Designing a minibinder for a DUF86 domain-containing protein

The target is a bacterial DUF86 domain-containing protein.

Target sequence: MRKRRENMNKKEILQRRFDKLERHYIALKEYKELIDDLLKESNIYEQFIFNTLKVEKRAILDAYLKRFASVQDFLGAKIFSSLLEIAGINTNKMSEVLSHIEKENIIDSLENWIELREVRNELEHDYPEELQEALEDLKYCIEHFEQLESYYLNSLNFFKKYSS

Starting binder: MRSRRLSRSAIRFVRRAASYYRFGRSLRNLDDDDGDWNDDDDWSSEDYAFDLFDFFVERHGITDPDEIERLRRALQRLIRRQ

Structure prediction before any mutation:
């Protein structure tokens, strides 16, 4: 009885976390669609074209990167360990969390998961010294939308197994 | 040319572990007011980076202590730049 009450409370909390995550994901997807429209008109990763982008289009790119980071970090910080806990899998370290998440096929590999974070770190905090390097990182993040989307959807599908 | 062959996996390994340094910082910035779920930890940003470092050492089968120490120092240098 006690474990049953605790799991019910944790499932409700995890549902609230997924509700917050969904808002980030929807915004990310909307920005991705706007960026796809930009890409139909021009190669925005080319330095000359990028330098001539109007401020509103640059704002879309910035918003996309912020939401990309929010989705990934929320998954890694609040979702993955919680999913394992509901499934009765004990972990003591983040590396163990990510390893189990990989085994459950929620992420395709720990290496690919980390690579997304590595590129973001270079773009957000290492202050790329050349515009070309920053544009390559931007291109990587935009082109890997579907990969991050799959991590989100796999997490949600895993949760549904335990909430229905 | 010479550097292309040497330590390509080691460079990727160290950068991957270093990316987890900023994960610890991002945890403090996440908005999470669901108060009933206590998942507190007191891990520093370095703790996350070195946890991943140790995991990748094992996962990639790196057993040479001198190589491990060189990689460890490279990670410390990247973290200090953060």
């Amino acid at each position: 009885m006690r474990k049953r009450r605790e799991n019910m409370n944790k499932k409700e909390i995890l549902q609230r976390r997924f509700d917050k995550l969904e808002r980030h994901y929807i915004a990310l997807k909307e920005y991705k669609e706007l960026i796809d429209d930009l890409l139909k008109e021009s190669n925005i990763y080319e330095q000359f074209i990028f330098n001539t982008l109007k401020v509103e289009k640059r704002a879309i790119l910035d918003a996309y990167l912020k939401r990309f980071a929010s989705v990934q970090d929320f998954l890694g910080a609040k979702i993955f360990s919680s999913l394992l806990e509901i499934a009765g899998i004990n972990t003591n370290k983040m590396s163990e969390v990510l390893s189990h998440i990989e085994k459950e096929n929620i992420i395709d590999s720990l290496e690919n998961w980390i690579e997304l974070r590595e590129v973001r770190n270079e773009l957000e905090h290492d202050y790329p010294e050349e515009l070309q390097e920053a544009l390559e990182d931007l291109k990587y993040c935009i082109e890997h939308f579907e990969q991050l989307e799959s991590y989100y959807l796999n997490s949600l599908n895993f949760f549904k197994k335990y909430s229905s | 040319m010479r550097s292309r062959r040497l330590s390509r996996s080691a460079i990727r390994f160290v950068r991957r572990a270093a990316s987890y340094y900023r994960f610890g910082r991002s945890l403090r910035n996440l908005d999470d007011d669901d108060g009933d779920w206590n998942d507190d930890d007191d891990w520093s940003s370095e703790d996350y980076a070195f946890d991943l470092f140790d995991f990748f050492v094992e996962r990639h089968g790196i057993t040479d202590p001198d190589e491990i120490e060189r990689l460890r120092r490279a990670l410390q240098r990247l973290i200090r730049r953060q």

All structures and binding outcomes here come from computation, and none has been measured.

1. Problem: What does L30→M + D36→R do in the binder's loop? Solution: Computed binding stays about level, so the starting design remains the running best. L30 rests against target K78, and methionine also reaches target D73, F74 and A77, with no evident benefit. Position 36 only grazes target I13, whichever charge it carries.

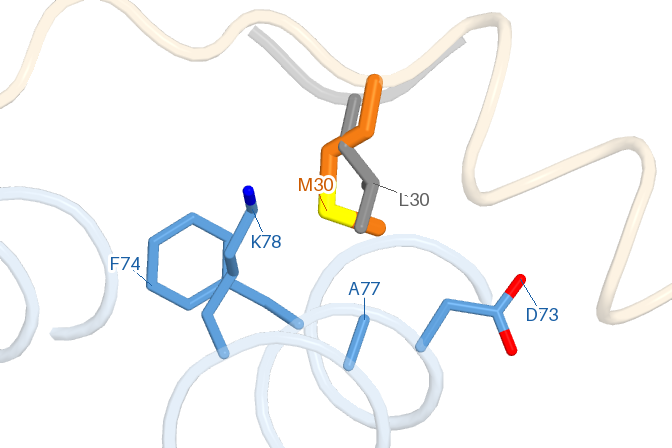
L30→M beside target D73, F74, A77 and K78, with the old side chain gray, the new one orange and target residues blue. These views use one predicted model apiece and draw its polar contacts as dashes; the discussion ignores those that don't recur across predictions.

2. Problem: How does S19→V + D32→I + W43→F fare? Solution: It is predicted to weaken binding and is dropped. S19, in the first helix, hydrogen-bonds through its backbone to target R117 and N121. In the loop, D32 forms salt bridges with target R17 and K78, and W43 lies against target K93. The candidate has no reliable pose, though isoleucine's inability to pair with those charges is one plausible cost.

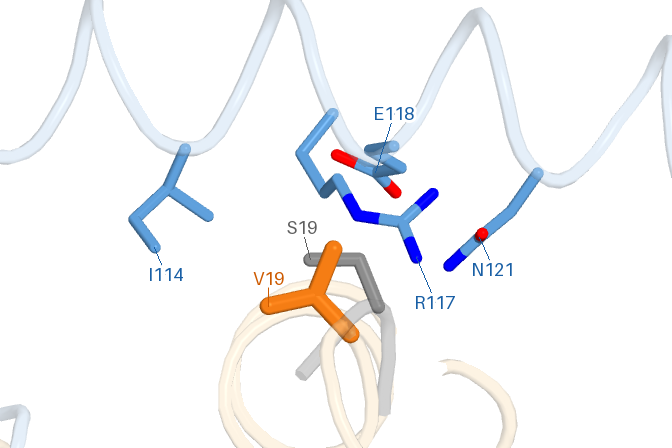
S19→V with target I114, R117, E118 and N121.

3. Problem: What about Y20→E + R22→N in the first helix? Solution: Computed binding goes down, and the running best stands. Y20 covers target M94, L98, I114 and R117, whereas glutamate offers only a salt bridge to R117. N22 keeps arginine's hydrogen bond to target H125 but no longer leans on that residue. A charge pair is probably a poor trade for covering a hydrophobic patch.

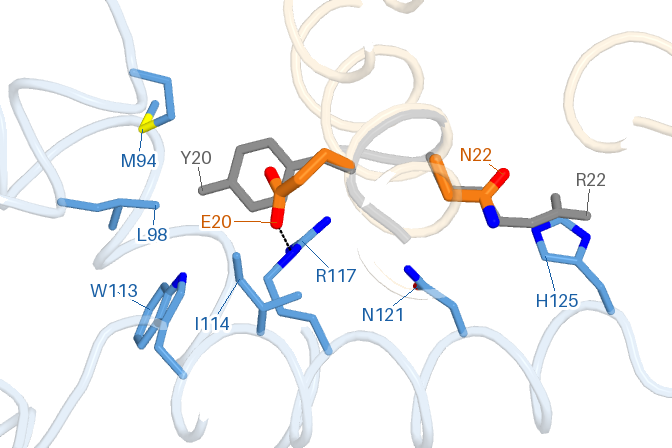
Y20→E + R22→N with target M94, L98, I114, R117, N121 and H125.

4. Problem: What follows from R12→K + A18→L in the same helix? Solution: The pair is predicted to strengthen binding and becomes the running best. Neither old residue holds a steady target contact. K12 just brushes target E115 and E118, L18 makes no lasting contact, and some contacts elsewhere fade, so the interface does not explain the gain.

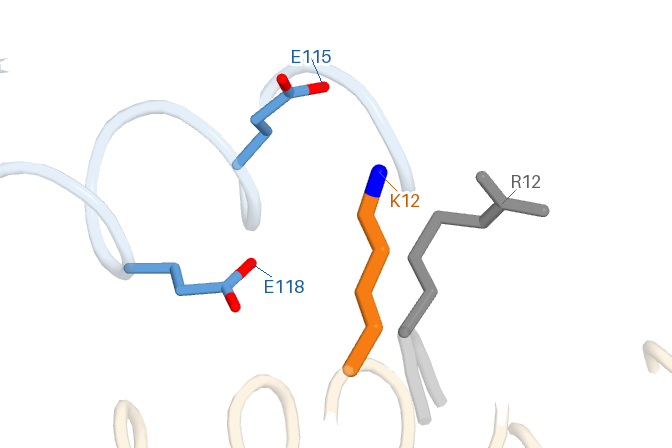
R12→K with target E115 and E118.

5. Problem: How does the first helix take S19→V + Y20→F? Solution: Computed binding goes down, so neither substitution is kept. V19 sits against target I114, R117 and E118 but lacks serine's backbone hydrogen bond to R117. F20 still covers target M94, L98 and I114, but loses touch with R117 and, having no hydroxyl, gives up a hydrogen bond to target W113. Either position's polar contacts may matter.

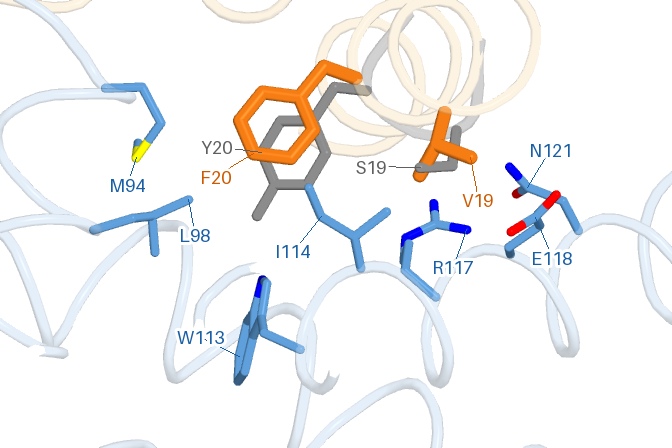
S19→V + Y20→F with target M94, L98, W113, I114 and R117.

6. Problem: What happens with L52→G + H60→L in the second helix? Solution: Computed binding goes down sharply, and the candidate is discarded. L52 lies against target S95, while H60 skims target E111. No dependable pose emerges, but glycine removes a side chain from the interface and may also loosen the helix.

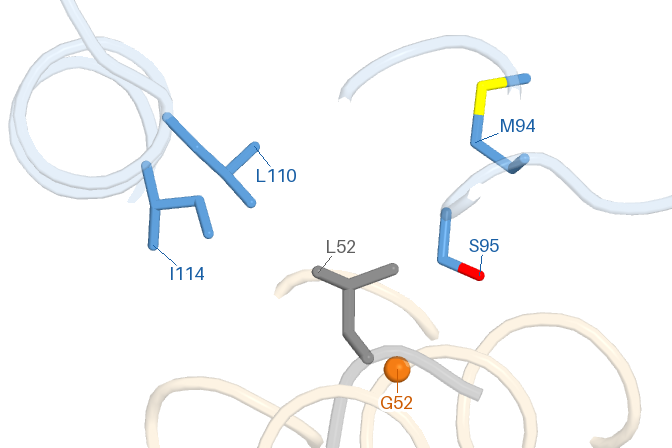
L52→G with target M94, S95, L110 and I114.

7. Problem: Where does K12→E + F23→L + L27→F lead in the first helix? Solution: It is predicted to weaken binding greatly and is set aside. F23 lies across target G76, A77, M94 and R117, while leucine meets only D73 and R117. F27 touches target A77 as L27 does, and E12 makes no steady contact. The small G76 and A77 plausibly leave room for a flat ring, though the charge reversal near target glutamates could also hurt.

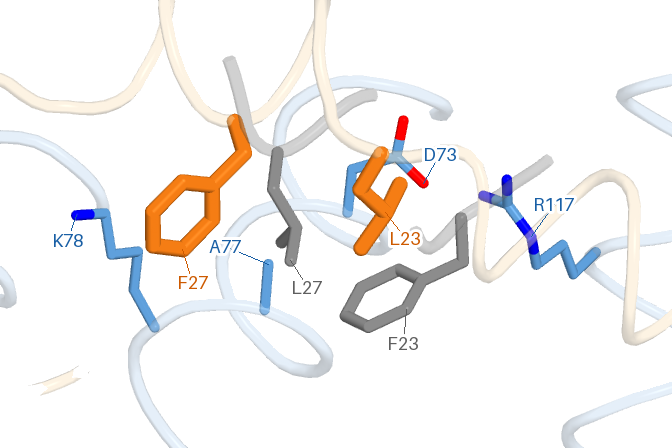
F23→L + L27→F with target D73, A77, K78 and R117, the old binder overlaid on the new pose.

8. Problem: What is the effect of D51→A + Q82→M? Solution: Computed binding goes far down, leaving the running best unchanged. D51, in the second helix, hydrogen-bonds to the backbone of target M94 and S95 and to the S95 side chain. Terminal Q82 has no steady contact. The candidate cannot be placed with confidence, but alanine's inability to accept those bonds is the likelier cause.

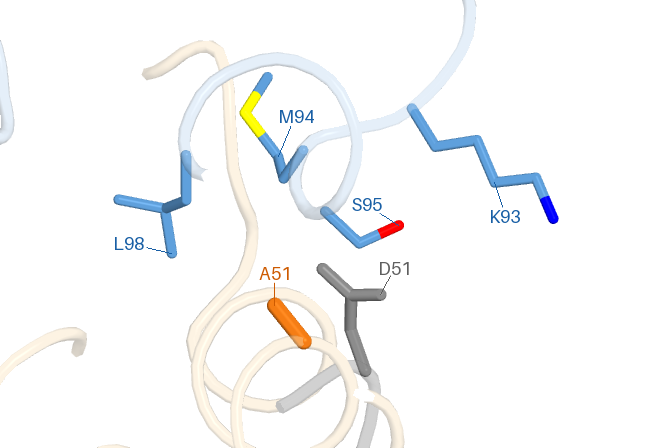
D51→A with target K93, M94, S95 and L98.

9. Problem: How does S19→H + D34→A perform? Solution: It is predicted to weaken binding severely and is not kept. H19 retains the backbone bond to target R117 and adds a hydrogen bond to target N121. In the loop, A34 settles against target R16 and R17, where D34 has no steady contact. Although binder R22 slips off target H125, the contacts do not account for so large a loss.

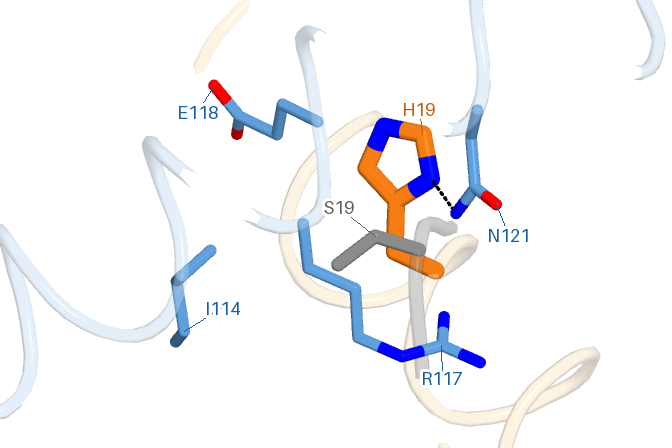
S19→H with target I114, R117, E118 and N121.

10. Problem: What does R15→V + R59→E, one substitution in each helix, bring? Solution: Computed binding goes down steeply, so both arginines stay. R15 forms a salt bridge with target E122, and R59 pairs with target E102 and E111. There is no trustworthy new pose, but removing one positive charge and reversing another probably suits this acidic surface badly.

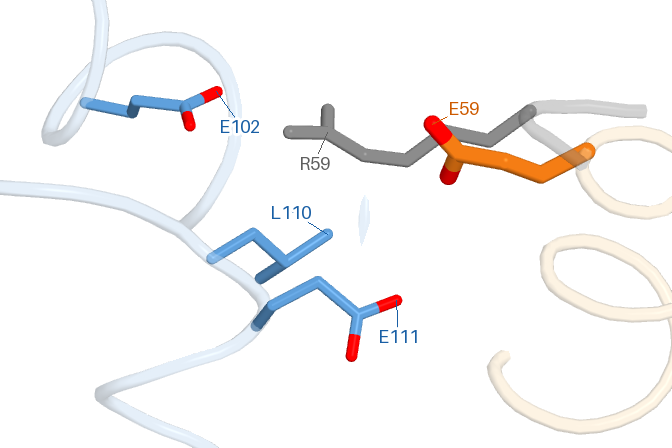
R59→E with target E102, L110 and E111.

11. Problem: How do the helices respond to F23→I + L52→V? Solution: The candidate is predicted to weaken binding by a wide margin and is dropped. F23 spans target G76, A77, M94 and R117, and L52 meets target S95. The new pose is uncertain. Both replacements are hydrophobic, but they are smaller and branch next to the backbone, which may cost both reach and helix stability.

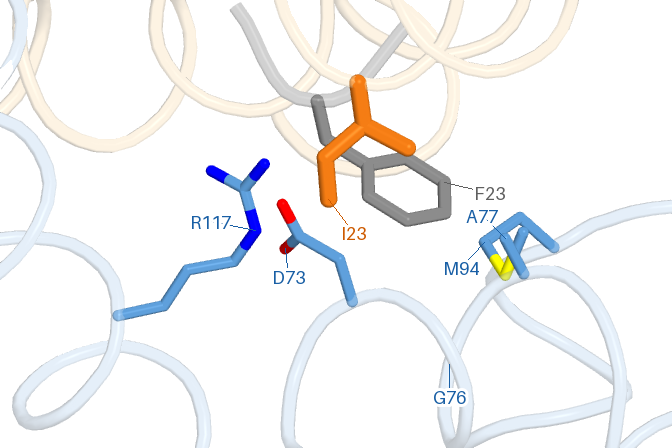
F23→I with target D73, G76, A77, M94 and R117.

12. Problem: What comes of R16→H + R22→S + F56→L across the helices? Solution: Computed binding goes up substantially, making this the running best. H16 rests on target I114 as arginine did. S22 exchanges contact with target N121 and H125 for a hydrogen bond to target R117. L56 only grazes target L110 and I114, which phenylalanine pressed against along with E111. Binder S19, S26 and L27 gain contacts, while Y20, F23 and Y48 lose some. Smaller side chains may let the helices seat differently, but no single substitution can take the credit.

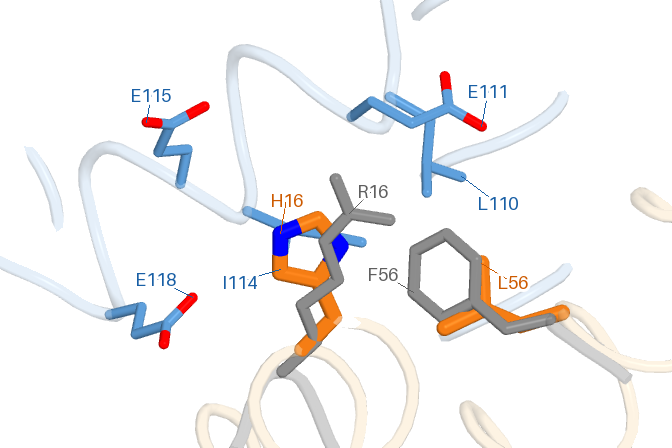
R16→H + F56→L with target L110, E111, I114, E115 and E118.

13. Problem: What does F23→M + S26→K do to the first helix? Solution: It is predicted to weaken binding markedly, and the running best holds. M23 keeps target A77 but misses G76 and M94. S26 hydrogen-bonds to target D73 and R117, whereas lysine forms salt bridges with target D73 and E124 and comes close to the like-charged R120. Repulsion and the missing ring may together outweigh the new pairings.

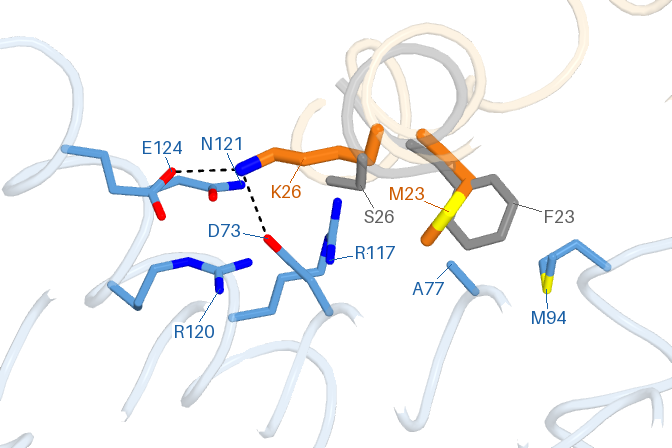
F23→M + S26→K with target D73, A77, M94, R117, R120 and E124.

14. Problem: How does W37→N + D51→N + Q82→W turn out? Solution: Computed binding goes down heavily, and none is carried forward. In the loop, W37 nestles among target K10, I13, L14, S82 and I86 and hydrogen-bonds to E85, while asparagine holds no steady contact. N51 keeps its bonds to target S95 but loses the one to the M94 backbone. W82 settles on target H125. Losing the broad contact of W37 looks like the largest cost.

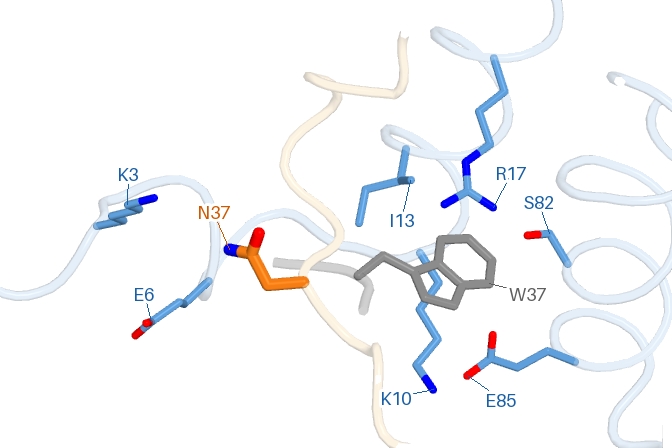
W37→N with target K10, I13, R17, S82 and E85.

15. Problem: What is the result of F23→M + L30→M? Solution: Computed binding goes down, so the candidate is set aside. M30 touches target D73, F74 and K78 just as leucine does, while M23 again loses target G76 and M94. Since the earlier candidate carrying L30→M changed little, suspicion falls on the loss of the ring at 23.

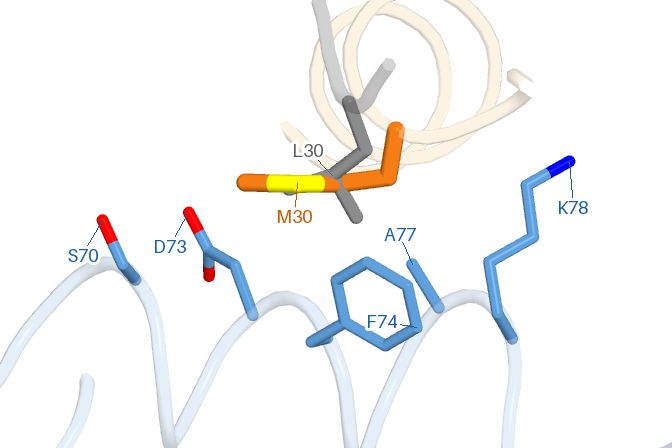
L30→M with target D73, F74, A77 and K78.

16. Problem: What about S19→V + Y48→Q, one in each helix? Solution: The pair is predicted to weaken binding considerably and is not adopted. V19 stays against target R117 and E118 but lacks the backbone bonds to R117 and N121. Y48 hardly reaches target M94, while glutamine hydrogen-bonds to the backbone of target N92 and M94. Binder R15 also loses its salt bridge to target E118. Valine may disturb how the first helix sits, though its effect is not isolated.

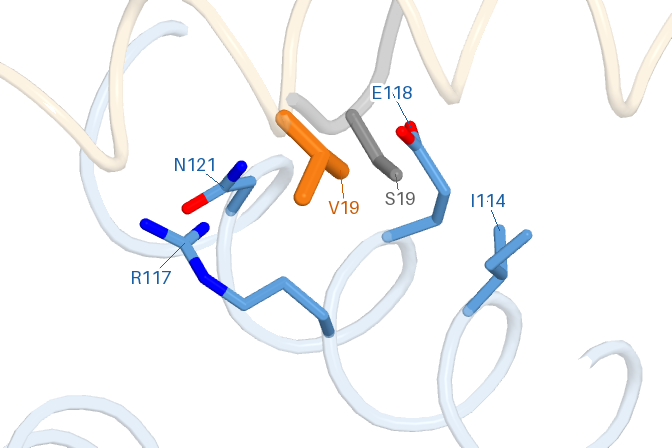
S19→V with target I114, R117, E118 and N121.

17. Problem: How does F23→R + L30→F + R59→K fare? Solution: Computed binding goes a long way down, and the running best stays. F23 covers target G76, A77 and M94, L30 meets target D73, F74 and K78, and R59 pairs with target E102 and E111. Without a credible pose, the cause is uncertain. Lysine preserves the charge at 59, so a charged arginine on the nonpolar patch under 23 is the stronger suspect.

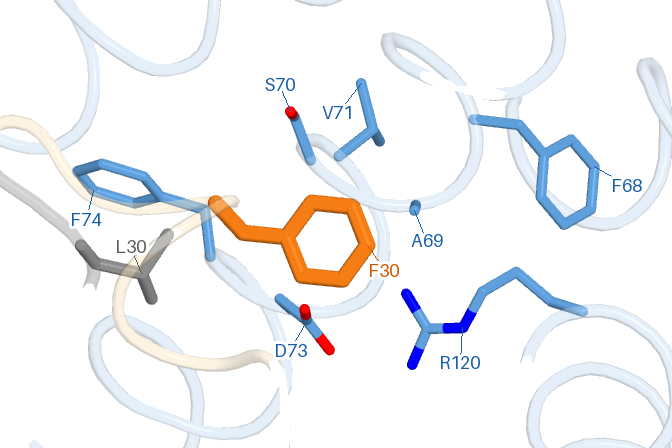
L30→F with target S70, D73, F74 and R120, the candidate overlaid on the earlier design's pose.

The best design overall is candidate 12, carrying R12→K + R16→H + A18→L + R22→S + F56→L. It has a confidently modelled interface and is predicted to bind far more strongly than the start.

Final binder: MRSRRLSRSAIKFVRHALSYYSFGRSLRNLDDDDGDWNDDDDWSSEDYAFDLFDFLVERHGITDPDEIERLRRALQRLIRRQ

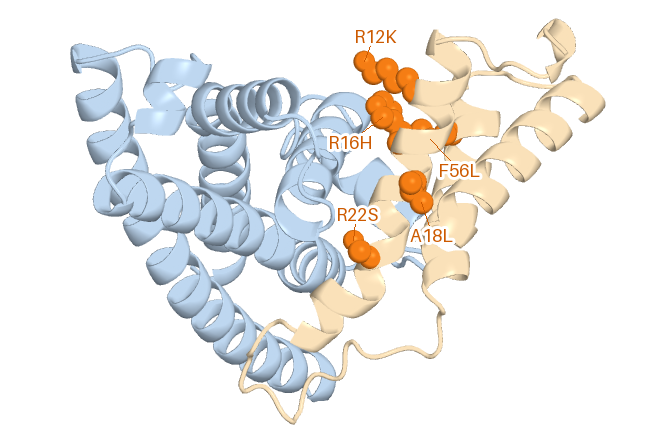
The final complex, with the target pale blue, the binder pale orange and side chains that differ from the start as orange spheres.

What does this target want? Substitutions always came in groups, so each preference is an inference. The predictions favor aromatic side chains at three binder positions: Y20 on target M94 and L98 with a hydrogen bond to W113, F23 over target G76, A77 and M94, and W37 among target I13, L14 and I86. They also favor small serines at 19, 22 and 26 around target R117, leucine at 52, and D51 bonding to target M94 and S95.

In the modelled complex, charges complement the local surface. Binder K12, R15 and R59 pair with target glutamates, while the loop's D32, D34 and D39 pair with target R17 or K78.

The predictions argue against replacing F23 or W37, putting bulkier residues at 19, shrinking L52, and stripping or reversing the paired charges. Extra contacts alone do not reliably raise computed binding, and the largest predicted gain comes with smaller side chains at 16, 22 and 56 together.